User: What surface does this antibody Fv cover on its target, a DUF905 domain-containing protein from Enterobacterales?

Target: MHTEPALSLPDGPFTRHQATSLTELYKNVAIEDDQGTHFRLVVRYNGTMVWRAWNFEPEAGRLLNCYITSYGIRKP

Starting design: VH: QVQLVQSGAEVKKPGASVKVSCKASGYTLAFNKIHWVRQAPGQGLEWIGEFNGIINYTNYNEKFKSKATMTVDTSTNTAYMELSSLRSEDTAVYYCASKSFTLWNNIEAYWGQGTLVTVSS VL: DIQMTQSPSSLSASVGDRVTITCSASSSIFDVYWYQQKPGKAPKLLIYDNTNLQSGVPSRFSGSGSGTDYTFTISSLQPEDIATYYCQQVRTSYTTFGQGTKVEIK

Here is the predicted structure of the unmutated complex.
């Protein structure tokens, strides 16, 4: 598996594959509100949501990357 | 416990500028977002923009991009919005506001008490 | 940008009546919030994410809808519900309020 692109999202919209890669790397990052073509990536810390964004939003990846860097907890 | 306390009312002449403050307690602005919203007399709510402290990034409503400047002073946990080149149409109550998530996806919203800015000659 | 159009602009109803306010978005949206504002006060969040009641908000308030059409309902209007109500669409990078609906008692 190639993990470098999965450690960061593109600055804008992101794909399901990109999101899934991050949910496999971080125990506190999850896909939620999944409506098929539209879904959210959610970052939680100590049970509290700290950020979320829809996969189609113009700055979604850039902001998610910041929150994952700050709050992400890697799986062993 | 989150509290947003804004500076007092201001009266300004056209062409002047004003800086409204919003002091937060129970909510760390350096790592969170703060929104600014205005309401002209008898009118509805209008979103001016937001400051996101974790990435030091500001999103402005296009209408306000050349008029408003949003900043945060992390040492005092205080947000500021400066409005330049004031016109009479800028007379409004200005609010700071935030939303935070709690456990189980609950959202809590916090609003400052509002700051009346009056622009008259 | 996404425009939010509220209907009606104002209404009068009797205590106990069912009150319905709608918001129509200019294109599909996913997150709608509803606020109550009384004269001289800051807005108060009542409903987030379309249907979820804020803590401490009476169960007579509800929200529904999807896509472009969203509805806010007061099942039995009370005297303390006199206010202006706003919908808000929320995105990561911007947000838009509806123009408001003034609710009065007959």
């Amino acid at each position: 598996m190639h993990t470098e692109p999965a450690l960061s999202l593109p600055d804008g919209p992101f794909t399901r594959h990109q999101a899934t890669s991050l949910t496999e790397l971080y125990k506190n990052v999850a896909i939620e509100d999944d409506q098929g073509t539209h879904f959210r990536l959610v970052v939680r810390y100590n049970g509290t949501m700290v950020w979320r964004a829809w996969n189609f939003e113009p700055e979604a990846g850039r902001l998610l990357n910041c929150y994952i860097t700050s709050y992400g907890i890697r799986k062993p | 416990q989150v509290q947003l306390v804004q500076s007092g009312a201001e009266v300004k002449k056209p062409g002047a500028s004003v800086k409204v403050s919003c002091k937060a307690s129970g909510y760390t602005l350096a790592f969170n977002k703060i929104h600014w919203v205005r309401q002209a007399p008898g009118q509805g709510l209008e979103w001016i923009g937001e400051f996101n402290g974790i990435i030091n990034y500001t999103n402005y409503n296009e209408k306000f991009k050349s008029k408003a400047t949003m900043t945060v002073d992390t040492s005092t946990n205080t947000a500021y919005m400066e409005l330049s080149s004031l016109r009479s149409e800028d007379t409004a109550v200005y609010y700071c506001a935030s939303k935070s998530f709690t456990l189980w996806n609950n959202i809590e919203a916090y609003w400052g008490q509002g700051t009346l800015v009056t622009v008259s000659s | 940008d996404i425009q939010m159009t509220q209907s009606p602009s104002s209404l009068s109803a009797s205590v106990g009546d069912r009150v319905t306010i709608t918001c129509s978005a200019s294109s599909s949206i996913f997150d709608v919030y509803w606020y109550q504002q009384k004269p001289g006060k800051a807005p108060k969040l009542l409903i987030y994410d379309n249907t979820n009641l804020q803590s401490g908000v009476p169960s007579r308030f509800s929200g529904s809808g999807s896509g472009t059409d969203y509805t806010f309902t007061i099942s039995s209007l009370q005297p303390e519900d006199i206010a202006t109500y706003y919908c808000q669409q929320v995105r990561t990078s911007y947000t838009t309020f509806g123009q408001g609906t003034k609710v009065e008692i007959k």

Advisor: It covers a group of strands bearing the target's R40, R44, M49, W51, R52 and W54, nearby loops, and a helical stretch including L63, C66 and Y67. Numbering runs sequentially along each chain, without an antibody scheme. All structures and substitution effects here come from computational prediction, not measurement.

User: The first candidate combines heavy-chain K33R and N52H. K33 rests against the target's W51, while N52 only grazes W51, L63 and Y67. What happens?

Advisor: Predicted affinity increases, and both substitutions are kept. R33 stays against W51, while H52 meets that ring and hydrogen-bonds to Y67. Heavy-chain Y57 also gains a hydrogen bond to the target's R62. The histidine may fill its space better, but neither substitution can be credited alone.

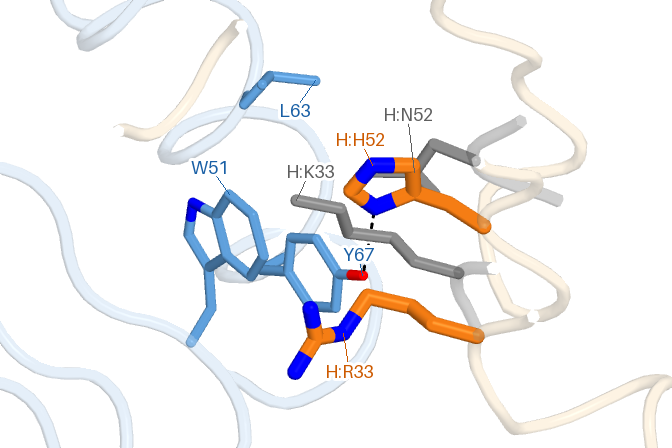
Heavy-chain K33R and N52H near target W51, L63 and Y67, with old side chains gray, new ones orange and target residues blue. These views use one predicted model apiece and draw its polar contacts as dashes; the description keeps to bonds found in a majority of the models.

User: Light-chain D49 forms a salt bridge with the target's R52. How does D49E compare with the best design so far?

Advisor: It ranks lower and is dropped. The longer glutamate still makes the bridge, so the contacts do not explain the loss.

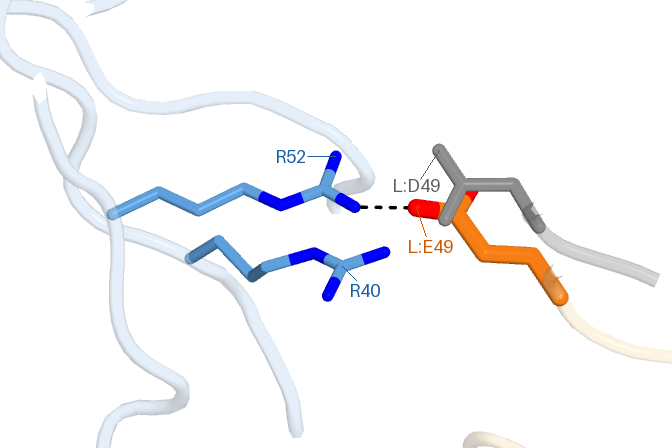
Light-chain D49E beside target R40 and R52.

User: Light-chain D31 has a salt bridge to the target's R40 and a hydrogen bond to W54. What about D31N?

Advisor: Predicted affinity decreases, so D31 stays. Asparagine hydrogen-bonds to both partners but cannot form a salt bridge, and light-chain R91 loses the target's F56 and E57. Negative charge probably matters beside these target arginines.

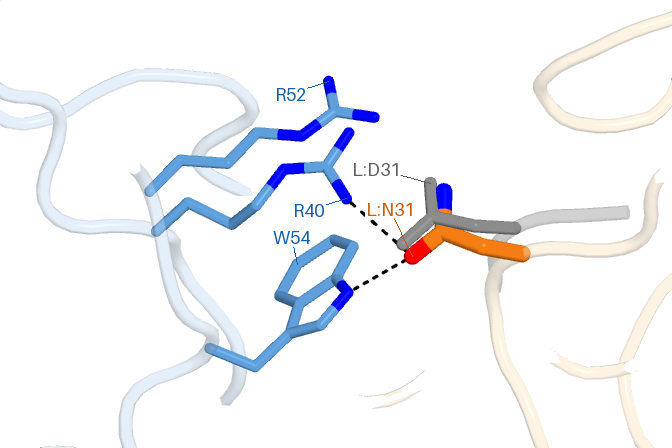
Light-chain D31N with target R40, R52 and W54.

User: Next come heavy-chain R33F and Y57G. R33 touches the target's W51, and Y57 lies against R62 and L63, hydrogen-bonding to the arginine.

Advisor: The pair ranks worse and is discarded. F33 still meets W51, but G57 makes no stable contact, and heavy-chain H52 loses its bond to Y67. Removing the ring at 57 may contribute, though the two effects cannot be separated.

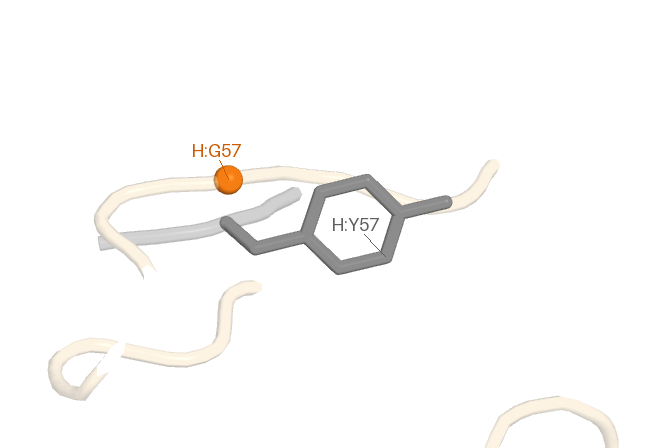
Heavy-chain Y57G, with the old binder overlaid on the new pose and no target residue close enough to draw.

User: What does light-chain D31G do at the position that holds the target's R40 and W54?

Advisor: It ranks far lower and is set aside. The prediction cannot place the binder reliably, so new contacts are unknown. Glycine lacks both the charge and the side-chain hydrogen bonding that asparagine retains, which plausibly explains the larger drop.

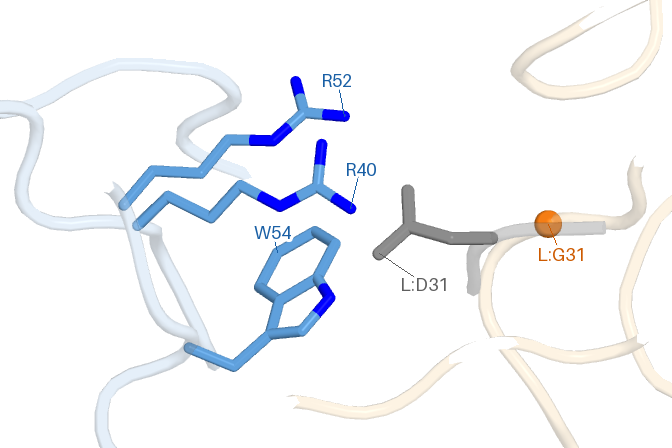
Light-chain D31G near target R40, R52 and W54.

User: Heavy-chain F101, in CDR-H3, sits against the target's M49 and R52. How does F101I fare?

Advisor: Predicted affinity is about the same, and F101 remains. Isoleucine keeps M49 but loses R52, suggesting that the phenylalanine's contact with that arginine adds little.

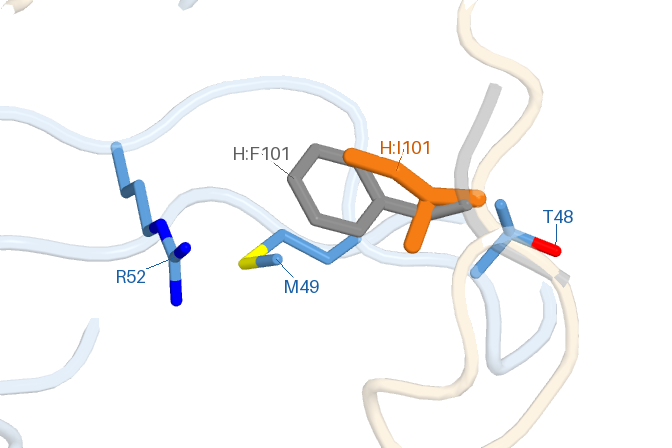
Heavy-chain F101I with target T48, M49 and R52.

User: And heavy-chain F101L with light-chain Y33I? F101 meets the target's M49 and R52, while Y33 just brushes R52.

Advisor: This candidate ranks lower and is not kept. L101 touches only M49, I33 has no lasting contact, and heavy-chain N105 loses its hydrogen bond to the target's R44. Since isoleucine is tolerated at 101, Y33I may be responsible, but it is never tried alone.

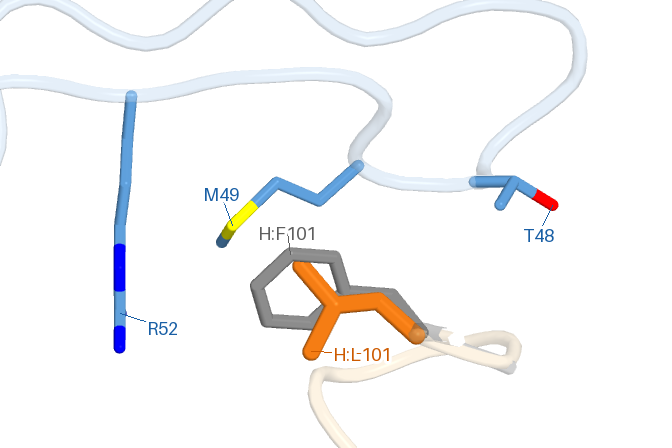
Heavy-chain F101L with target T48, M49 and R52.

User: What about heavy-chain F31H with F101Y? F31 skims the target's Y71, and F101 leans on M49 and R52.

Advisor: The ranking hardly moves, and neither is adopted. H31 remains marginal at Y71. Y101 keeps M49 and hydrogen-bonds to R52, with no evident net benefit for the pair.

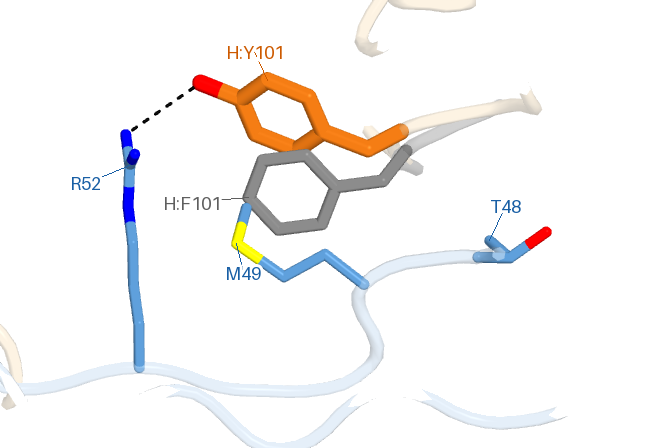
Heavy-chain F101Y with target T48, M49 and R52.

User: Heavy-chain Y57N and F101D replace the rings that touch the target's R62 and L63, and M49 and R52, respectively. What is the result?

Advisor: Predicted affinity decreases sharply, and both are rejected. No dependable binding arrangement emerges. Replacing two aromatic rings with small polar groups probably removes too much nonpolar contact, though each one's share is unknown.

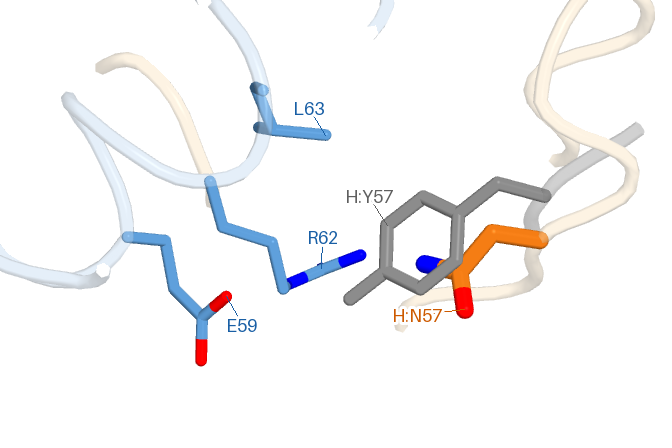
Heavy-chain Y57N near target E59, R62 and L63.

User: Heavy-chain I54, in CDR-H2, lies against the target's Y67 and Y71. What does I54K do?

Advisor: It ranks about level, so I54 stays. Lysine touches S70 and Y71 instead. Its hydrocarbon stem may supply comparable contact while its charge stays in solvent.

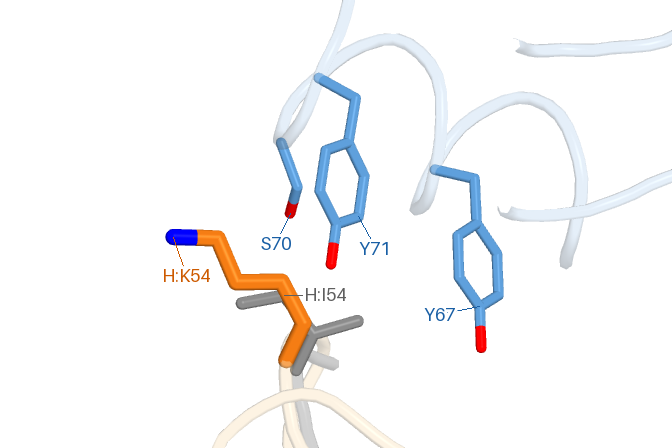
Heavy-chain I54K with target Y67, S70 and Y71.

User: Light-chain R91 contacts the target's F56 and E57. What happens with R91S?

Advisor: Predicted affinity is essentially unchanged, and R91 is retained. Serine only grazes E57, while light-chain D49 gains a salt bridge to the target's R40. Either the arginine contributes little or such shifts compensate.

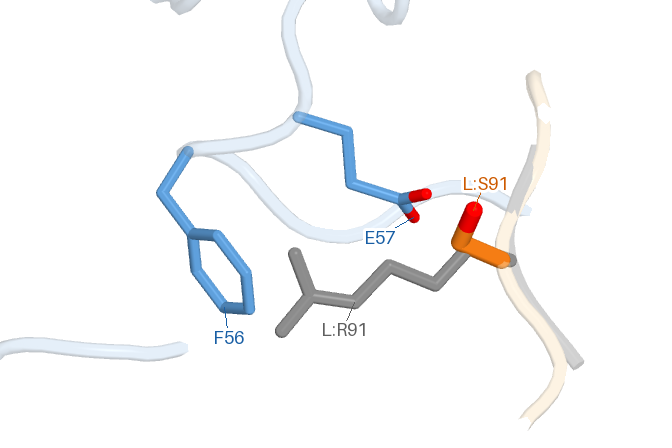
Light-chain R91S beside target F56 and E57.

User: Now heavy-chain Y57F with N105I. Y57 touches the target's R62 and L63 and hydrogen-bonds to R62, while N105 hydrogen-bonds to R44.

Advisor: The candidate ranks about the same and is not carried forward. F57 keeps its ring against R62 and L63, while I105 makes no persistent contact. Both hydrogen bonds disappear, so neither seems essential.

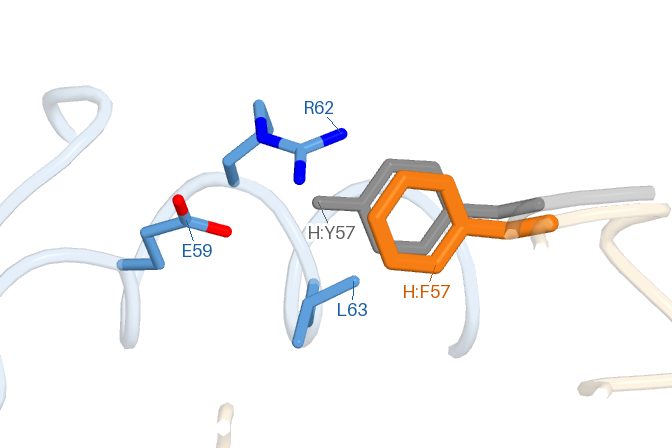
Heavy-chain Y57F near target E59, R62 and L63.

User: How does heavy-chain F101W do, where the phenylalanine covers the target's M49 and R52?

Advisor: It ranks higher and becomes the best design so far. Tryptophan spans M49, V50, W51 and R52. Its double ring likely covers strand surface that the smaller side chains cannot reach.

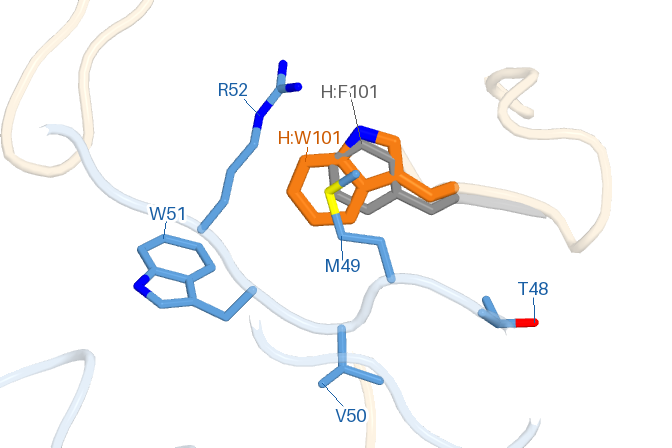
Heavy-chain F101W with target T48, M49, V50, W51 and R52.

User: With W101 in place, what about heavy-chain N105W, at the asparagine bonded to the target's R44?

Advisor: Predicted affinity decreases, so N105 stays. Tryptophan finds no stable partner. The candidate carrying isoleucine here also loses the hydrogen bond yet holds its rank, so bulk may be the problem.

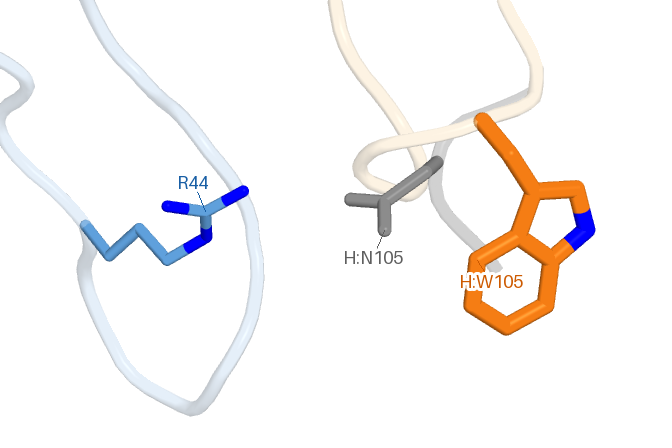
Heavy-chain N105W beside target R44.

User: Heavy-chain I55 nestles against the target's C66 and Y67. What does I55W do?

Advisor: It ranks far worse and is dropped. Tryptophan keeps C66 but loses Y67, and neighbouring heavy-chain I54 picks up the target's S70. The large ring probably fits poorly against the helix.

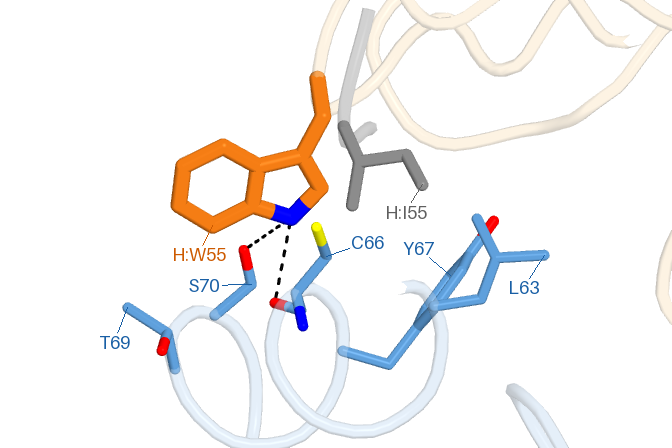
Heavy-chain I55W with target L63, C66, Y67, T69 and S70.

User: And heavy-chain N105D, again at the hydrogen bond to the target's R44?

Advisor: Predicted affinity increases, and D105 joins the best design so far. Aspartate forms a salt bridge with R44 and touches M49. These gains apparently outweigh repulsion from the target's nearby E32.

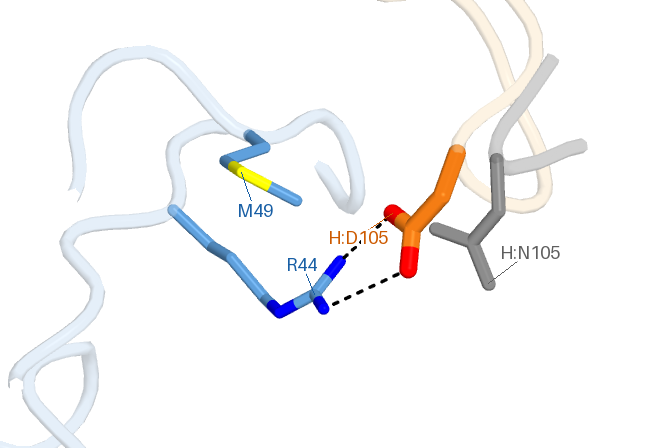
Heavy-chain N105D with target R44 and M49.

User: Heavy-chain D105 now pairs with the target's R44, touches M49 and sits near E32. How does D105F fare?

Advisor: It ranks far lower, so D105 is retained. Phenylalanine has no consistent contact, and heavy-chain W101 loses the target's W51. Giving up the salt bridge for an ill-fitting ring is the likely cause.

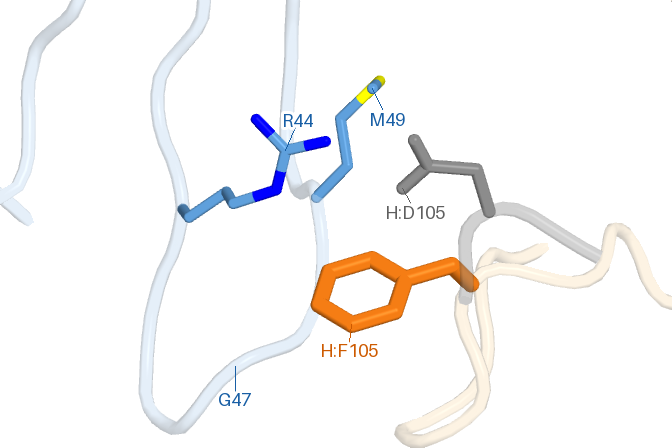
Heavy-chain D105F with target R44, G47 and M49.

User: Which design comes out best overall?

Advisor: The one with heavy-chain K33R, N52H, F101W and N105D and the original light chain. It ranks far better than the start, and its interface is confidently predicted.

Final design: VH: QVQLVQSGAEVKKPGASVKVSCKASGYTLAFNRIHWVRQAPGQGLEWIGEFHGIINYTNYNEKFKSKATMTVDTSTNTAYMELSSLRSEDTAVYYCASKSWTLWDNIEAYWGQGTLVTVSS VL: DIQMTQSPSSLSASVGDRVTITCSASSSIFDVYWYQQKPGKAPKLLIYDNTNLQSGVPSRFSGSGSGTDYTFTISSLQPEDIATYYCQQVRTSYTTFGQGTKVEIK

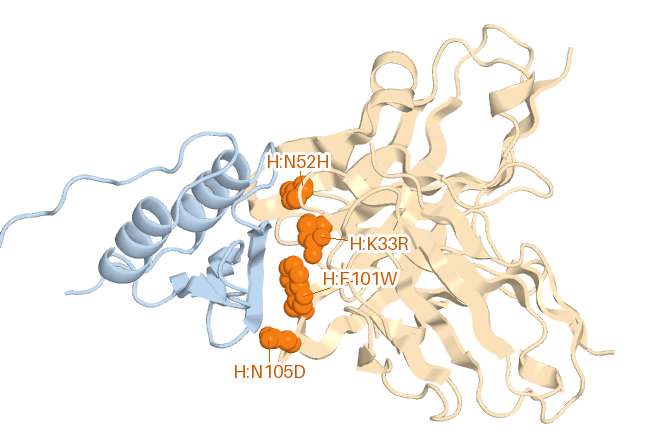
The whole final complex, with the target pale blue, the binder pale orange and side chains that differ from the start as orange spheres.

User: What does this target want from a binder?

Advisor: The predictions favor aspartates facing its arginines: light-chain D31 at R40 and R52, light-chain D49 at R52, and heavy-chain D105 at R44. They favor heavy-chain W101 across the strand from M49 to R52, and heavy-chain R33 and H52, supported only as a pair, around W51.

Along the target's helix, they favor compact heavy-chain I55 and, less certainly, an aromatic ring at heavy-chain 57. Light-chain F30 and T92 contact the target's F56 and E57 respectively, but are never varied. Heavy-chain 54 and light-chain 91 each tolerate the one replacement tried.

The predictions argue against removing the charge at light-chain 31, lengthening light-chain D49, placing bulky rings at heavy-chain 55 or 105, and making heavy-chain 57 and 101 small and polar together.